# Side-chain swaps in a minibinder for S-adenosylmethionine decarboxylase

Target, the S-adenosylmethionine decarboxylase proenzyme from an Armatimonadota bacterium: MPTQSTTPINGKGVGRQLIMECWECNDKIYSREAIEEALREAVRRANATLLATYVHEFEPYGVSAVAVNAESHIFIHTWPEMGYIAFDAFTCGDHAIPEEAARVIKEVFQPRRVKTYELLRGHWP

Starting binder, 64 residues: DDDEILERLIREYEEYFDQYEEALAEIVENNKDEPSEEEILKLIEILDKQIDILEQIEKALKKN

Predicted starting complex, target first:
Amino acid sequence: MPTQSTTPINGKGVGRQLIMECWECNDKIYSREAIEEALREAVRRANATLLATYVHEFEPYGVSAVAVNAESHIFIHTWPEMGYIAFDAFTCGDHAIPEEAARVIKEVFQPRRVKTYELLRGHWP
Amino acid sequence: DDDEILERLIREYEEYFDQYEEALAEIVENNKDEPSEEEILKLIEILDKQIDILEQIEKALKKN
Repeated sequence: MPTQSTTPINGKGVGRQLIMECWECNDKIYSREAIEEALREAVRRANATLLATYVHEFEPYGVSAVAVNAESHIFIHTWPEMGYIAFDAFTCGDHAIPEEAARVIKEVFQPRRVKTYELLRGHWP
Repeated sequence: DDDEILERLIREYEEYFDQYEEALAEIVENNKDEPSEEEILKLIEILDKQIDILEQIEKALKKN
């Protein structure tokens, strides 16, 4: 008989999540416009379909930007006074390329140190 | 043991991921222009917790 194909921890066909921390970024992390542009390019490079974007500016500094895509999302939050970005890209399916989204962040903000976590959700070795 | 700790950490990560998706869905459903600061802070908080859990998972994997 067919069984639920999902293991308790690794859901079937969930996708990939890439979380990246960036340190010592350039001054573009102060710019809402640069962050919005980077977000849209990240969605395009990841081969995702953008449905909506949401951006919020904090006082005195800091920008959060999230893209909600078909079957995915990308989130960027900056702490400019620390030169720091927290980045998250979640994608489903074989066509999306979250590594390309991360590459855009590195190209635009030029961090000198990067830490990346890659999770294969729903993958069973 | 290490396998039990890792399984718990992965479950916690998945729970925060589910909370993150719910928070995103609420923002999409509730806002047509801009999210509130409170809605965005919730996303940031959840991401911070996920990063903390991922650091713990990385440490657990390196001990093995």

The site lay mostly on the target's strands, where hydrophobic and aromatic residues such as Ile19, Tyr54, Val66, Phe75 and Trp79 mixed with polar ones such as Gln17, His73 and Lys115. The binder laid two helices, joined by a loop, across this surface. Every structure and outcome here is a model's prediction, untested by experiment. Each mutant carried two swaps in the binder and was compared with the best design so far.

## Glu21Tyr and Glu37Leu

All told, the Glu21Tyr/Glu37Leu mutant was predicted to bind the target more weakly than the starting design. Binder Glu21, in the first helix, had hydrogen-bonded to target His73, and Glu37, in the second, had rested against target His56 and Phe58. The mutant could not be placed reliably, which left the cause open.

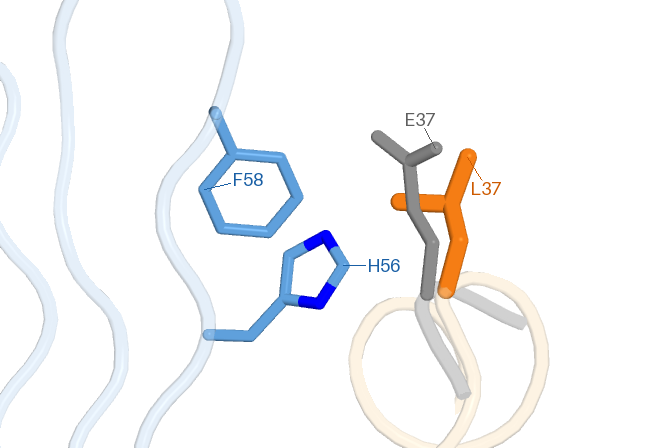
Glu37Leu beside target His56 and Phe58, with the old side chain gray, the new one orange and target residues blue. In every panel, a dashed line is a polar contact in that particular model; only those that persist from model to model count as bonds in the text.

## Pro35Gly and Ile44Thr

Pro35Gly with Ile44Thr was a probable large impairment to binding. The binder's loop proline had touched target Tyr54, while Ile44 had nestled among target Phe58, Phe75, His77 and Trp79. No dependable pose emerged. Glycine may have loosened the loop, and the smaller, polar threonine may have suited those rings poorly.

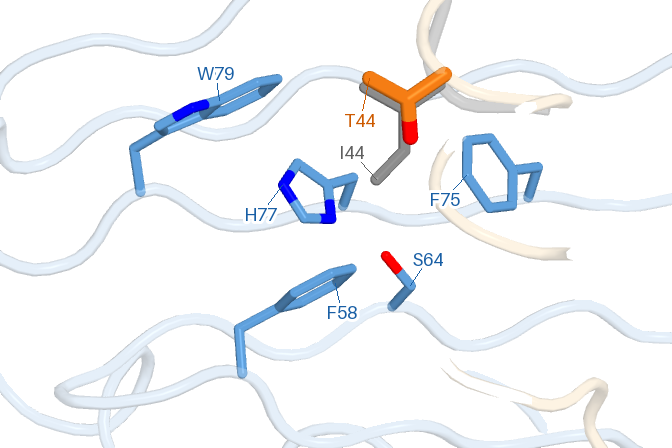
Ile44Thr, overlaid on the earlier pose, with target Phe58, Phe75, His77 and Trp79.

## Glu34Lys and Leu41Tyr

With Glu34Lys and Leu41Tyr, predicted affinity fell far below that of the best design so far. Binder Glu34, in the loop, had only grazed target Arg32, and Leu41 had leaned on target Phe58. The mutant's placement was uncertain, so the charge reversal and the bulkier ring both remained suspects.

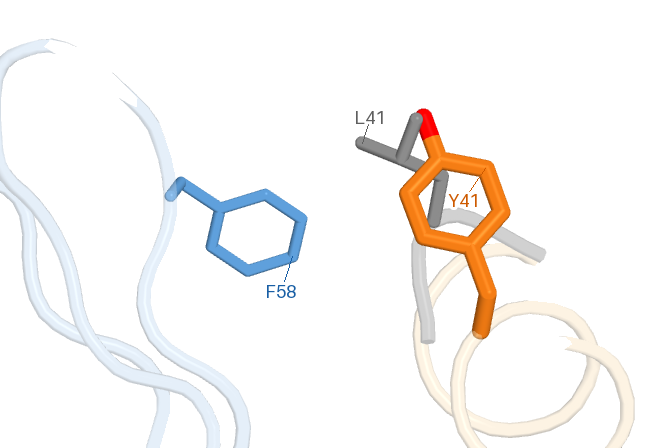
Leu41Tyr next to target Phe58.

## Ile40Trp and Asp48Glu

Ile40Trp with Asp48Glu was likely beneficial for binding, and both swaps were carried forward. Binder Ile40 had met target His56 and Phe58. Tryptophan kept those and spread over target Tyr54, Val55, Ser64, Ala65, Val66 and Phe75, although binder Glu37 stopped packing against that histidine.

Further along the second helix, the longer Glu48 settled against target Trp79, which aspartate had only brushed. Both swaps plausibly helped by covering surface that shorter side chains had left open.

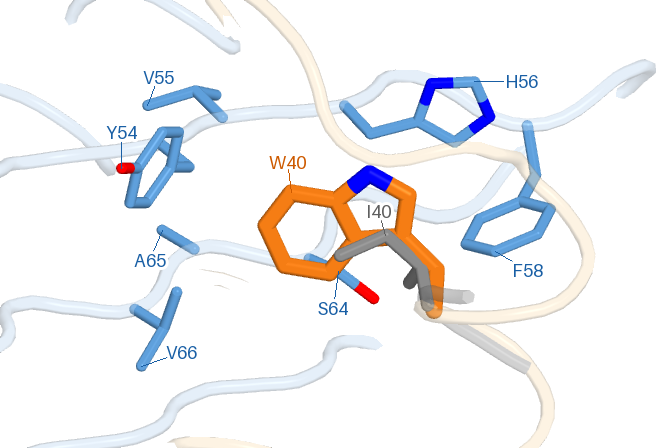
Ile40Trp with target Tyr54, Val55, His56, Phe58, Ser64, Ala65 and Val66.

## Ile10Gln and Glu37Lys

Against the target, the Ile10Gln/Glu37Lys mutant was predicted to outperform the best design so far, and it took over that role. Binder Ile10 had lacked a steady partner, whereas glutamine reached target Trp124. Lys37 gave up the glutamate's hydrogen bond to target His56 and only skimmed target Phe58. Elsewhere, binder Leu24 gained target Val68, and binder Leu47 gained target Asp88. These mixed changes did not clearly explain the improvement.

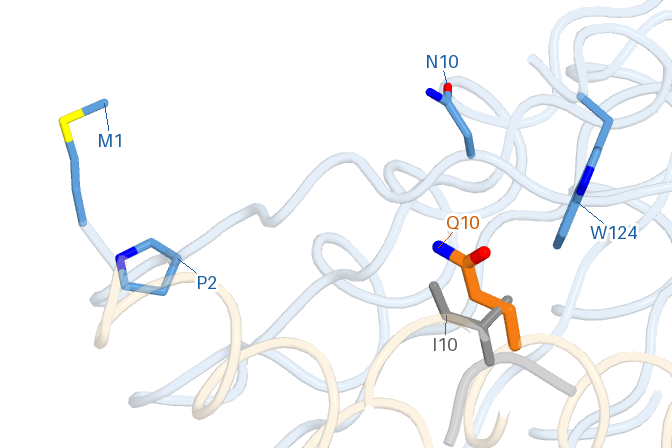
Ile10Gln with target Met1, Pro2, Asn10 and Trp124.

## Tyr20Ile and Leu54Phe

Versus the best design so far, Tyr20Ile with Leu54Phe was expected to bind worse. Binder Tyr20 had lain against target His73 and Asp88, hydrogen-bonding to the latter, and isoleucine kept only the histidine. Binder Phe54 added target Ile19 to the leucine's partners, Tyr117 and Leu119. However, binder Ile44 lost target Phe75, and binder Leu47 lost target Asp88. Losing the ring at position 20, or crowding at 54, may have disturbed the central packing.

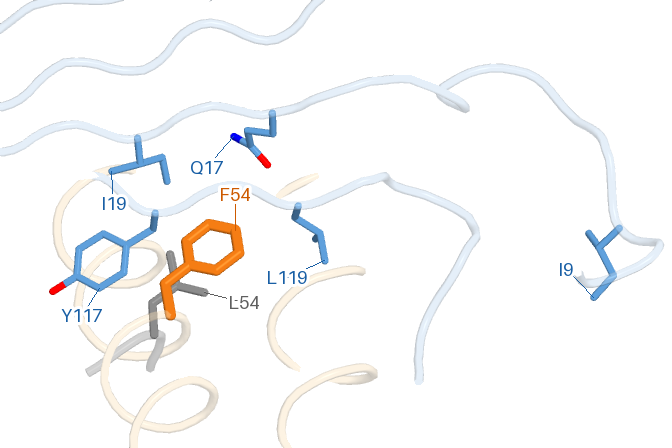
Leu54Phe with target Gln17, Ile19, Tyr117 and Leu119.

## Ile27Met and Glu55Arg

All told, the Ile27Met/Glu55Arg mutant bound more weakly in the prediction. Binder Glu55 had sat near the like-charged target Glu21, and arginine turned that repulsion into a salt bridge. Yet binder Met27 only grazed target Tyr54, where isoleucine had been well seated. Binder Leu24 also lost target Val68, and binder Leu47 lost target Ile19 and Asp88. The lost packing apparently outweighed the new charge pair.

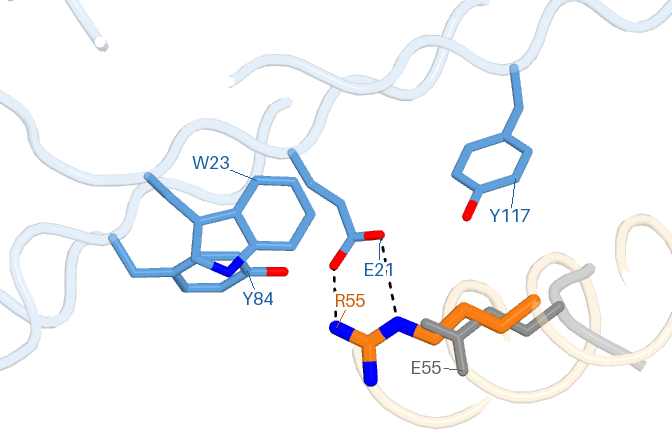
Glu55Arg with target Glu21, Trp23, Tyr84 and Tyr117.

## Asp33Gly and Glu55Arg

Asp33Gly with Glu55Arg probably impaired binding severely. Binder Asp33, in the loop, had made only glancing contact with target Tyr54. No trustworthy pose was found, so there was no telling whether binder Arg55 still paired with target Glu21. The arginine had now appeared in two weaker mutants, though never alone.

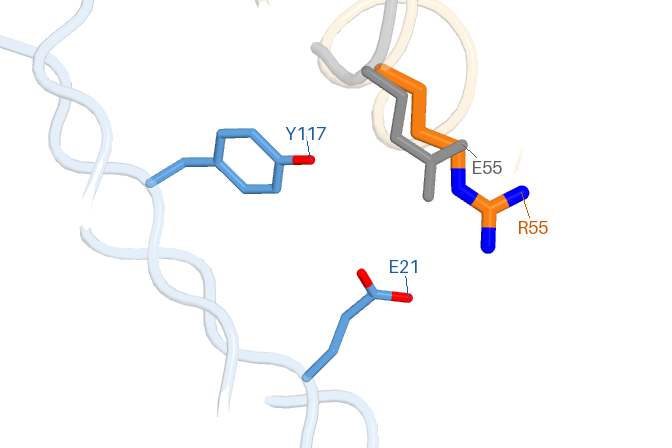
Glu55Arg, overlaid on the earlier pose, with target Glu21 and Tyr117.

## Ile51Val and Glu58Gln

Computed affinity dropped sharply with Ile51Val and Glu58Gln. Binder Ile51 had packed against target Ile19 and Glu21. Binder Glu58 had formed a salt bridge with target Lys115, hydrogen-bonded to target Thr7 and touched target Tyr117. The mutant had no reliable pose. Valine's shorter reach and glutamine's lack of charge could each have weakened this end of the second helix's hold.

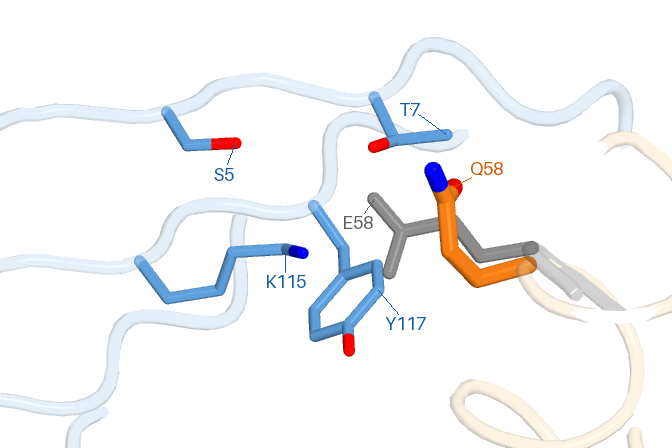
Glu58Gln, overlaid on the earlier pose, with target Thr7, Lys115 and Tyr117.

## Leu41Phe and Ile44Met

Leu41Phe with Ile44Met was likely detrimental to binding. Binder Phe41 met only target Phe58, just as leucine had. Binder Met44 kept target Phe58 and His77 but let go of Phe75 and Trp79, and binder Glu48 also lost that tryptophan. Gains along the first helix evidently did not compensate. As with the earlier threonine, the result suggested that isoleucine's branched, nonpolar shape suited this aromatic cluster.

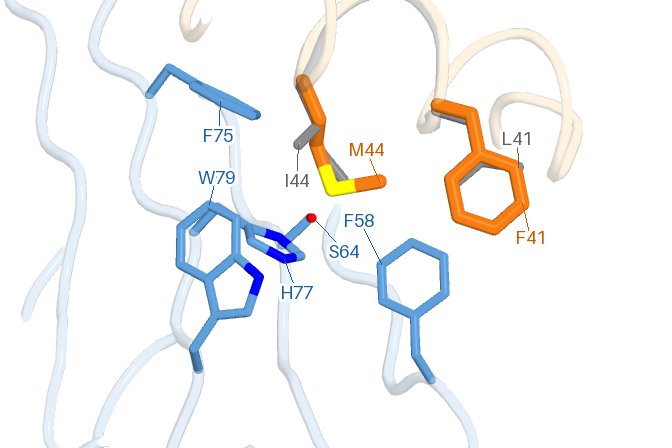
Ile44Met and Leu41Phe with target Phe58, Phe75, His77 and Trp79.

## Tyr13Leu and Glu58Lys

Against the target, the Tyr13Leu/Glu58Lys mutant was predicted to perform far worse than the best design so far. Binder Tyr13 had hydrogen-bonded to target Gln17 and touched target Leu119. The new complex could not be modelled with confidence, but binder Lys58 would have brought a positive charge toward target Lys115. Both mutants lacking Glu58 had fared very poorly, hinting that its salt bridge mattered.

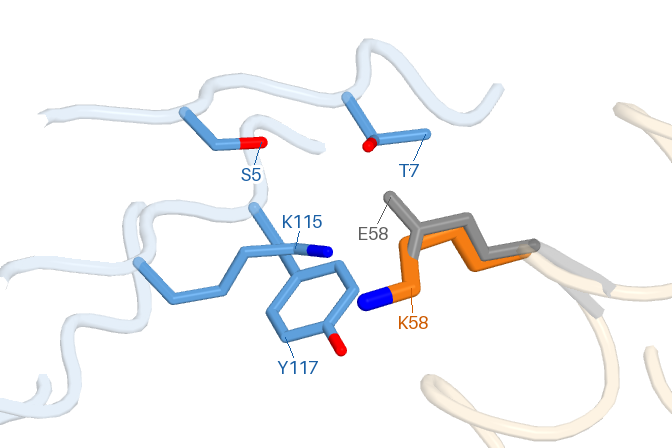
Glu58Lys, overlaid on the earlier pose, with target Thr7, Lys115 and Tyr117.

## Tyr13Val and Tyr20Phe

Versus the best design so far, Tyr13Val with Tyr20Phe was expected to bind better, and both swaps were kept. Binder Val13 lost the hydrogen bond to target Gln17 and only brushed target Leu119 and Arg121, so the tyrosine was evidently dispensable. Binder Phe20 gave up target Asp88 but lay against target His73 and Phe75. Unlike the earlier isoleucine, it kept a ring, which plausibly suited these aromatic neighbors.

Meanwhile, binder Glu21 regained its hydrogen bond to target His73, and binder Leu24 and Gln50 picked up target Val66 and Ile19, respectively. Binder Gln10 and Ile27 lost their contacts.

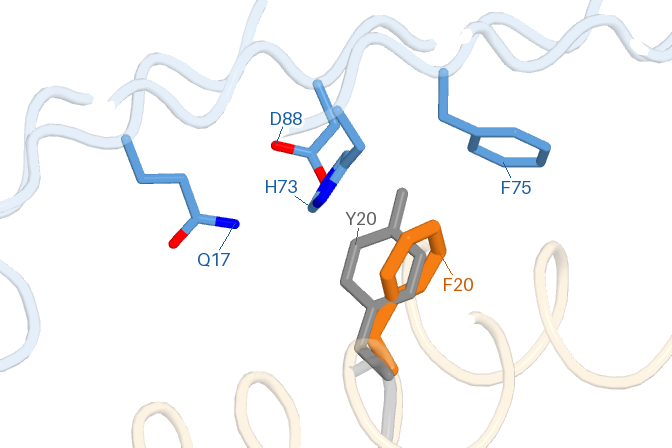
Tyr20Phe with target Gln17, His73, Phe75 and Asp88.

## Phe17Met and Glu55Asp

All told, the Phe17Met/Glu55Asp mutant was modelled as the weaker binder. Binder Phe17 had fitted against target Gln17, Phe90 and Arg121, and methionine traded Phe90 for Leu119. Binder Asp55 formed a salt bridge with target Lys115, and binder Asp18 formed another with target Arg121. These pairs may not have made up for the lost ring-to-ring contact.

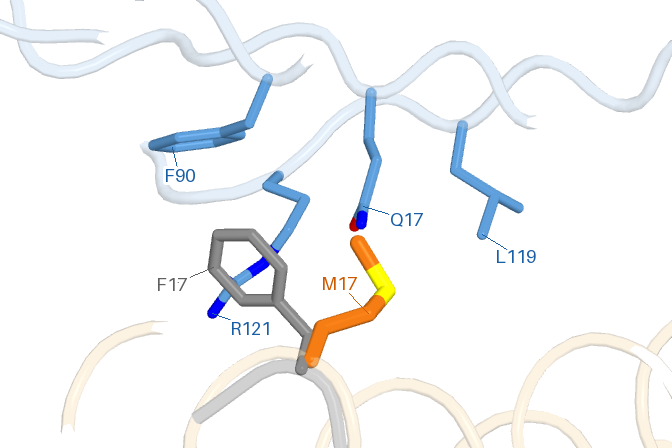
Phe17Met with target Gln17, Phe90, Leu119 and Arg121.

## Glu14Asp and Glu21Arg

Glu14Asp with Glu21Arg was a probable improvement in binding, and this mutant became the best design so far. Binder Asp14 formed a salt bridge with target Arg121, which glutamate had scarcely met. Binder Arg21 kept the hydrogen bond to target His73, touched target Phe90, and hydrogen-bonded to the backbone of target Asn69, Ala70 and Ser72.

Arginine's long reach and multiple donors probably suited these backbone carbonyls in a way that neither glutamate nor the earlier tyrosine could. Binder Ile27 also recovered target Tyr54, while binder Leu54 lost target Ile19.

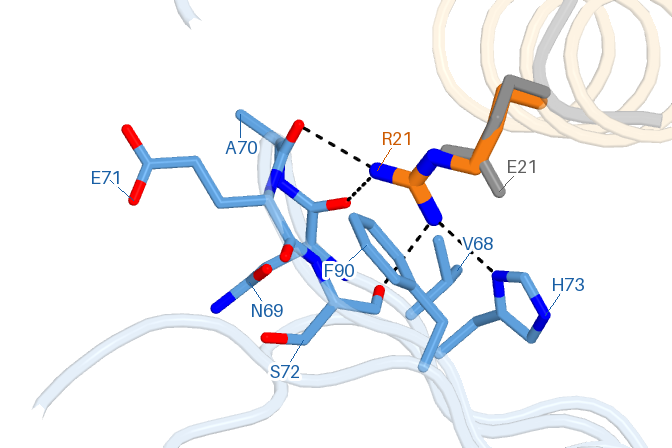
Glu21Arg with target Asn69, Ala70, Ser72, His73 and Phe90.

## Asn30Glu and Leu61Lys

With Asn30Glu and Leu61Lys, predicted affinity stayed about the same, and the swaps were not kept. Neither binder position, one late in each helix, touched the target steadily before or after. That probably explained why the added charges made so little difference.

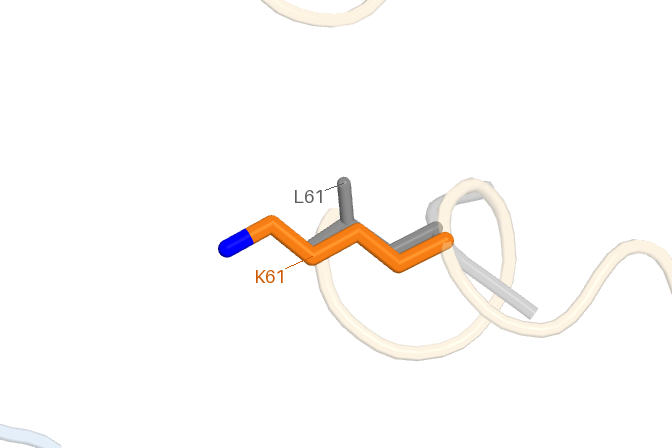
Leu61Lys, with no target residue close enough to be drawn.

## Ile27Met and Glu55Arg alongside Arg21

Ile27Met with Glu55Arg was likely very detrimental to binding in this newer background. As before, binder Met27 only skimmed target Tyr54 and Val66, while binder Arg55 paired with target Glu21. This time the binder shifted, and its Arg21 lost the backbone hydrogen bonds to target Asn69, Ala70 and Ser72. Giving up that anchor may account for the larger penalty.

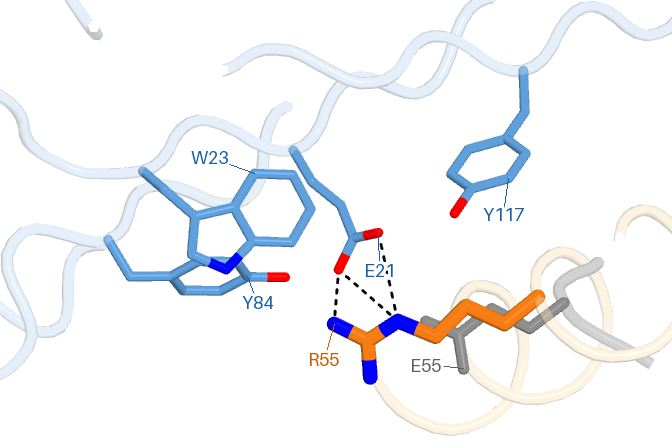
Glu55Arg with target Glu21, Trp23, Tyr84 and Tyr117.

## Asp33Gly and Leu61Lys

Against the target, the Asp33Gly/Leu61Lys mutant was predicted to perform on par with the best design so far, which stayed in place. Binder Gly33 grazed target Tyr54 as aspartate had, and binder Lys61 again found no steady partner. Glycine's harmlessness here cast more suspicion on its earlier companion, Glu55Arg, although the backgrounds differed.

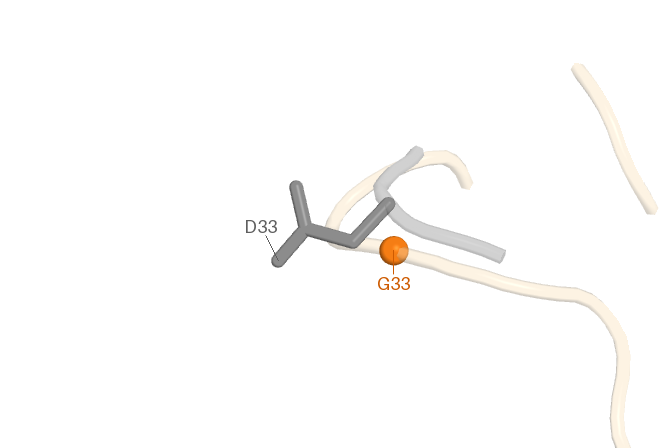
Asp33Gly, with no target residue close enough to be drawn.

## The final design

The best design overall combined Ile10Gln, Tyr13Val, Glu14Asp, Tyr20Phe, Glu21Arg, Glu37Lys, Ile40Trp and Asp48Glu. It was predicted to bind far better than the starting design, with a confidently modelled interface.

Final sequence: DDDEILERLQREVDEYFDQFREALAEIVENNKDEPSKEEWLKLIEILEKQIDILEQIEKALKKN

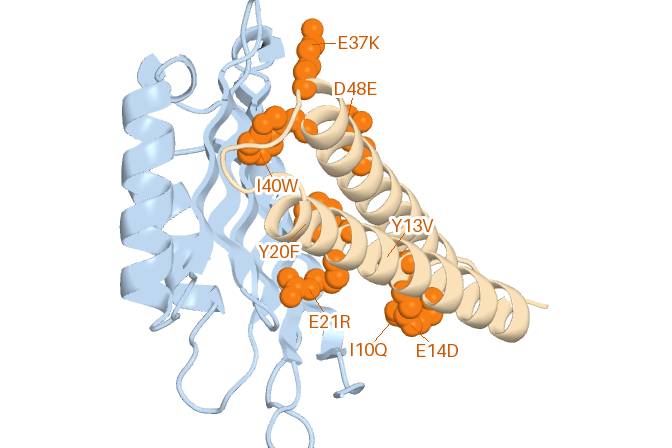
The whole final complex, with the target pale blue, the binder pale orange and side chains that differ from the start as orange spheres.

## What this target wants from a binder

The predictions favored a well-fitted hydrophobic center, though paired swaps left individual credit uncertain. On the binder's second helix, this meant a broad tryptophan at 40 spanning target Tyr54 to Phe75, isoleucine at 44 among the target's aromatic rings, and aliphatic side chains at 41, 47, 51 and 54. On the first helix, it meant phenylalanines at 17 and 20, facing target Phe90 and Phe75 respectively, followed by Leu24 and Ile27.

Around that center, the predictions favored precisely placed polar groups on the binder: Arg21 for the target backbone near Ala70, Asp14 for target Arg121, Glu58 for target Lys115, and Glu48 long enough to reach target Trp79. Peripheral binder positions 30, 33 and 61 tolerated the changes tried in the final background.

The predictions disfavored mutants that removed the binder's rings at 17 or 20, replaced Ile27, Ile44 or Glu58, or put aromatics at 41 or 54. Every mutant that altered binder Glu55 was also computed to be weaker, despite relieving a repulsion. A new salt bridge did not appear to be worth losing established packing or backbone hydrogen bonds.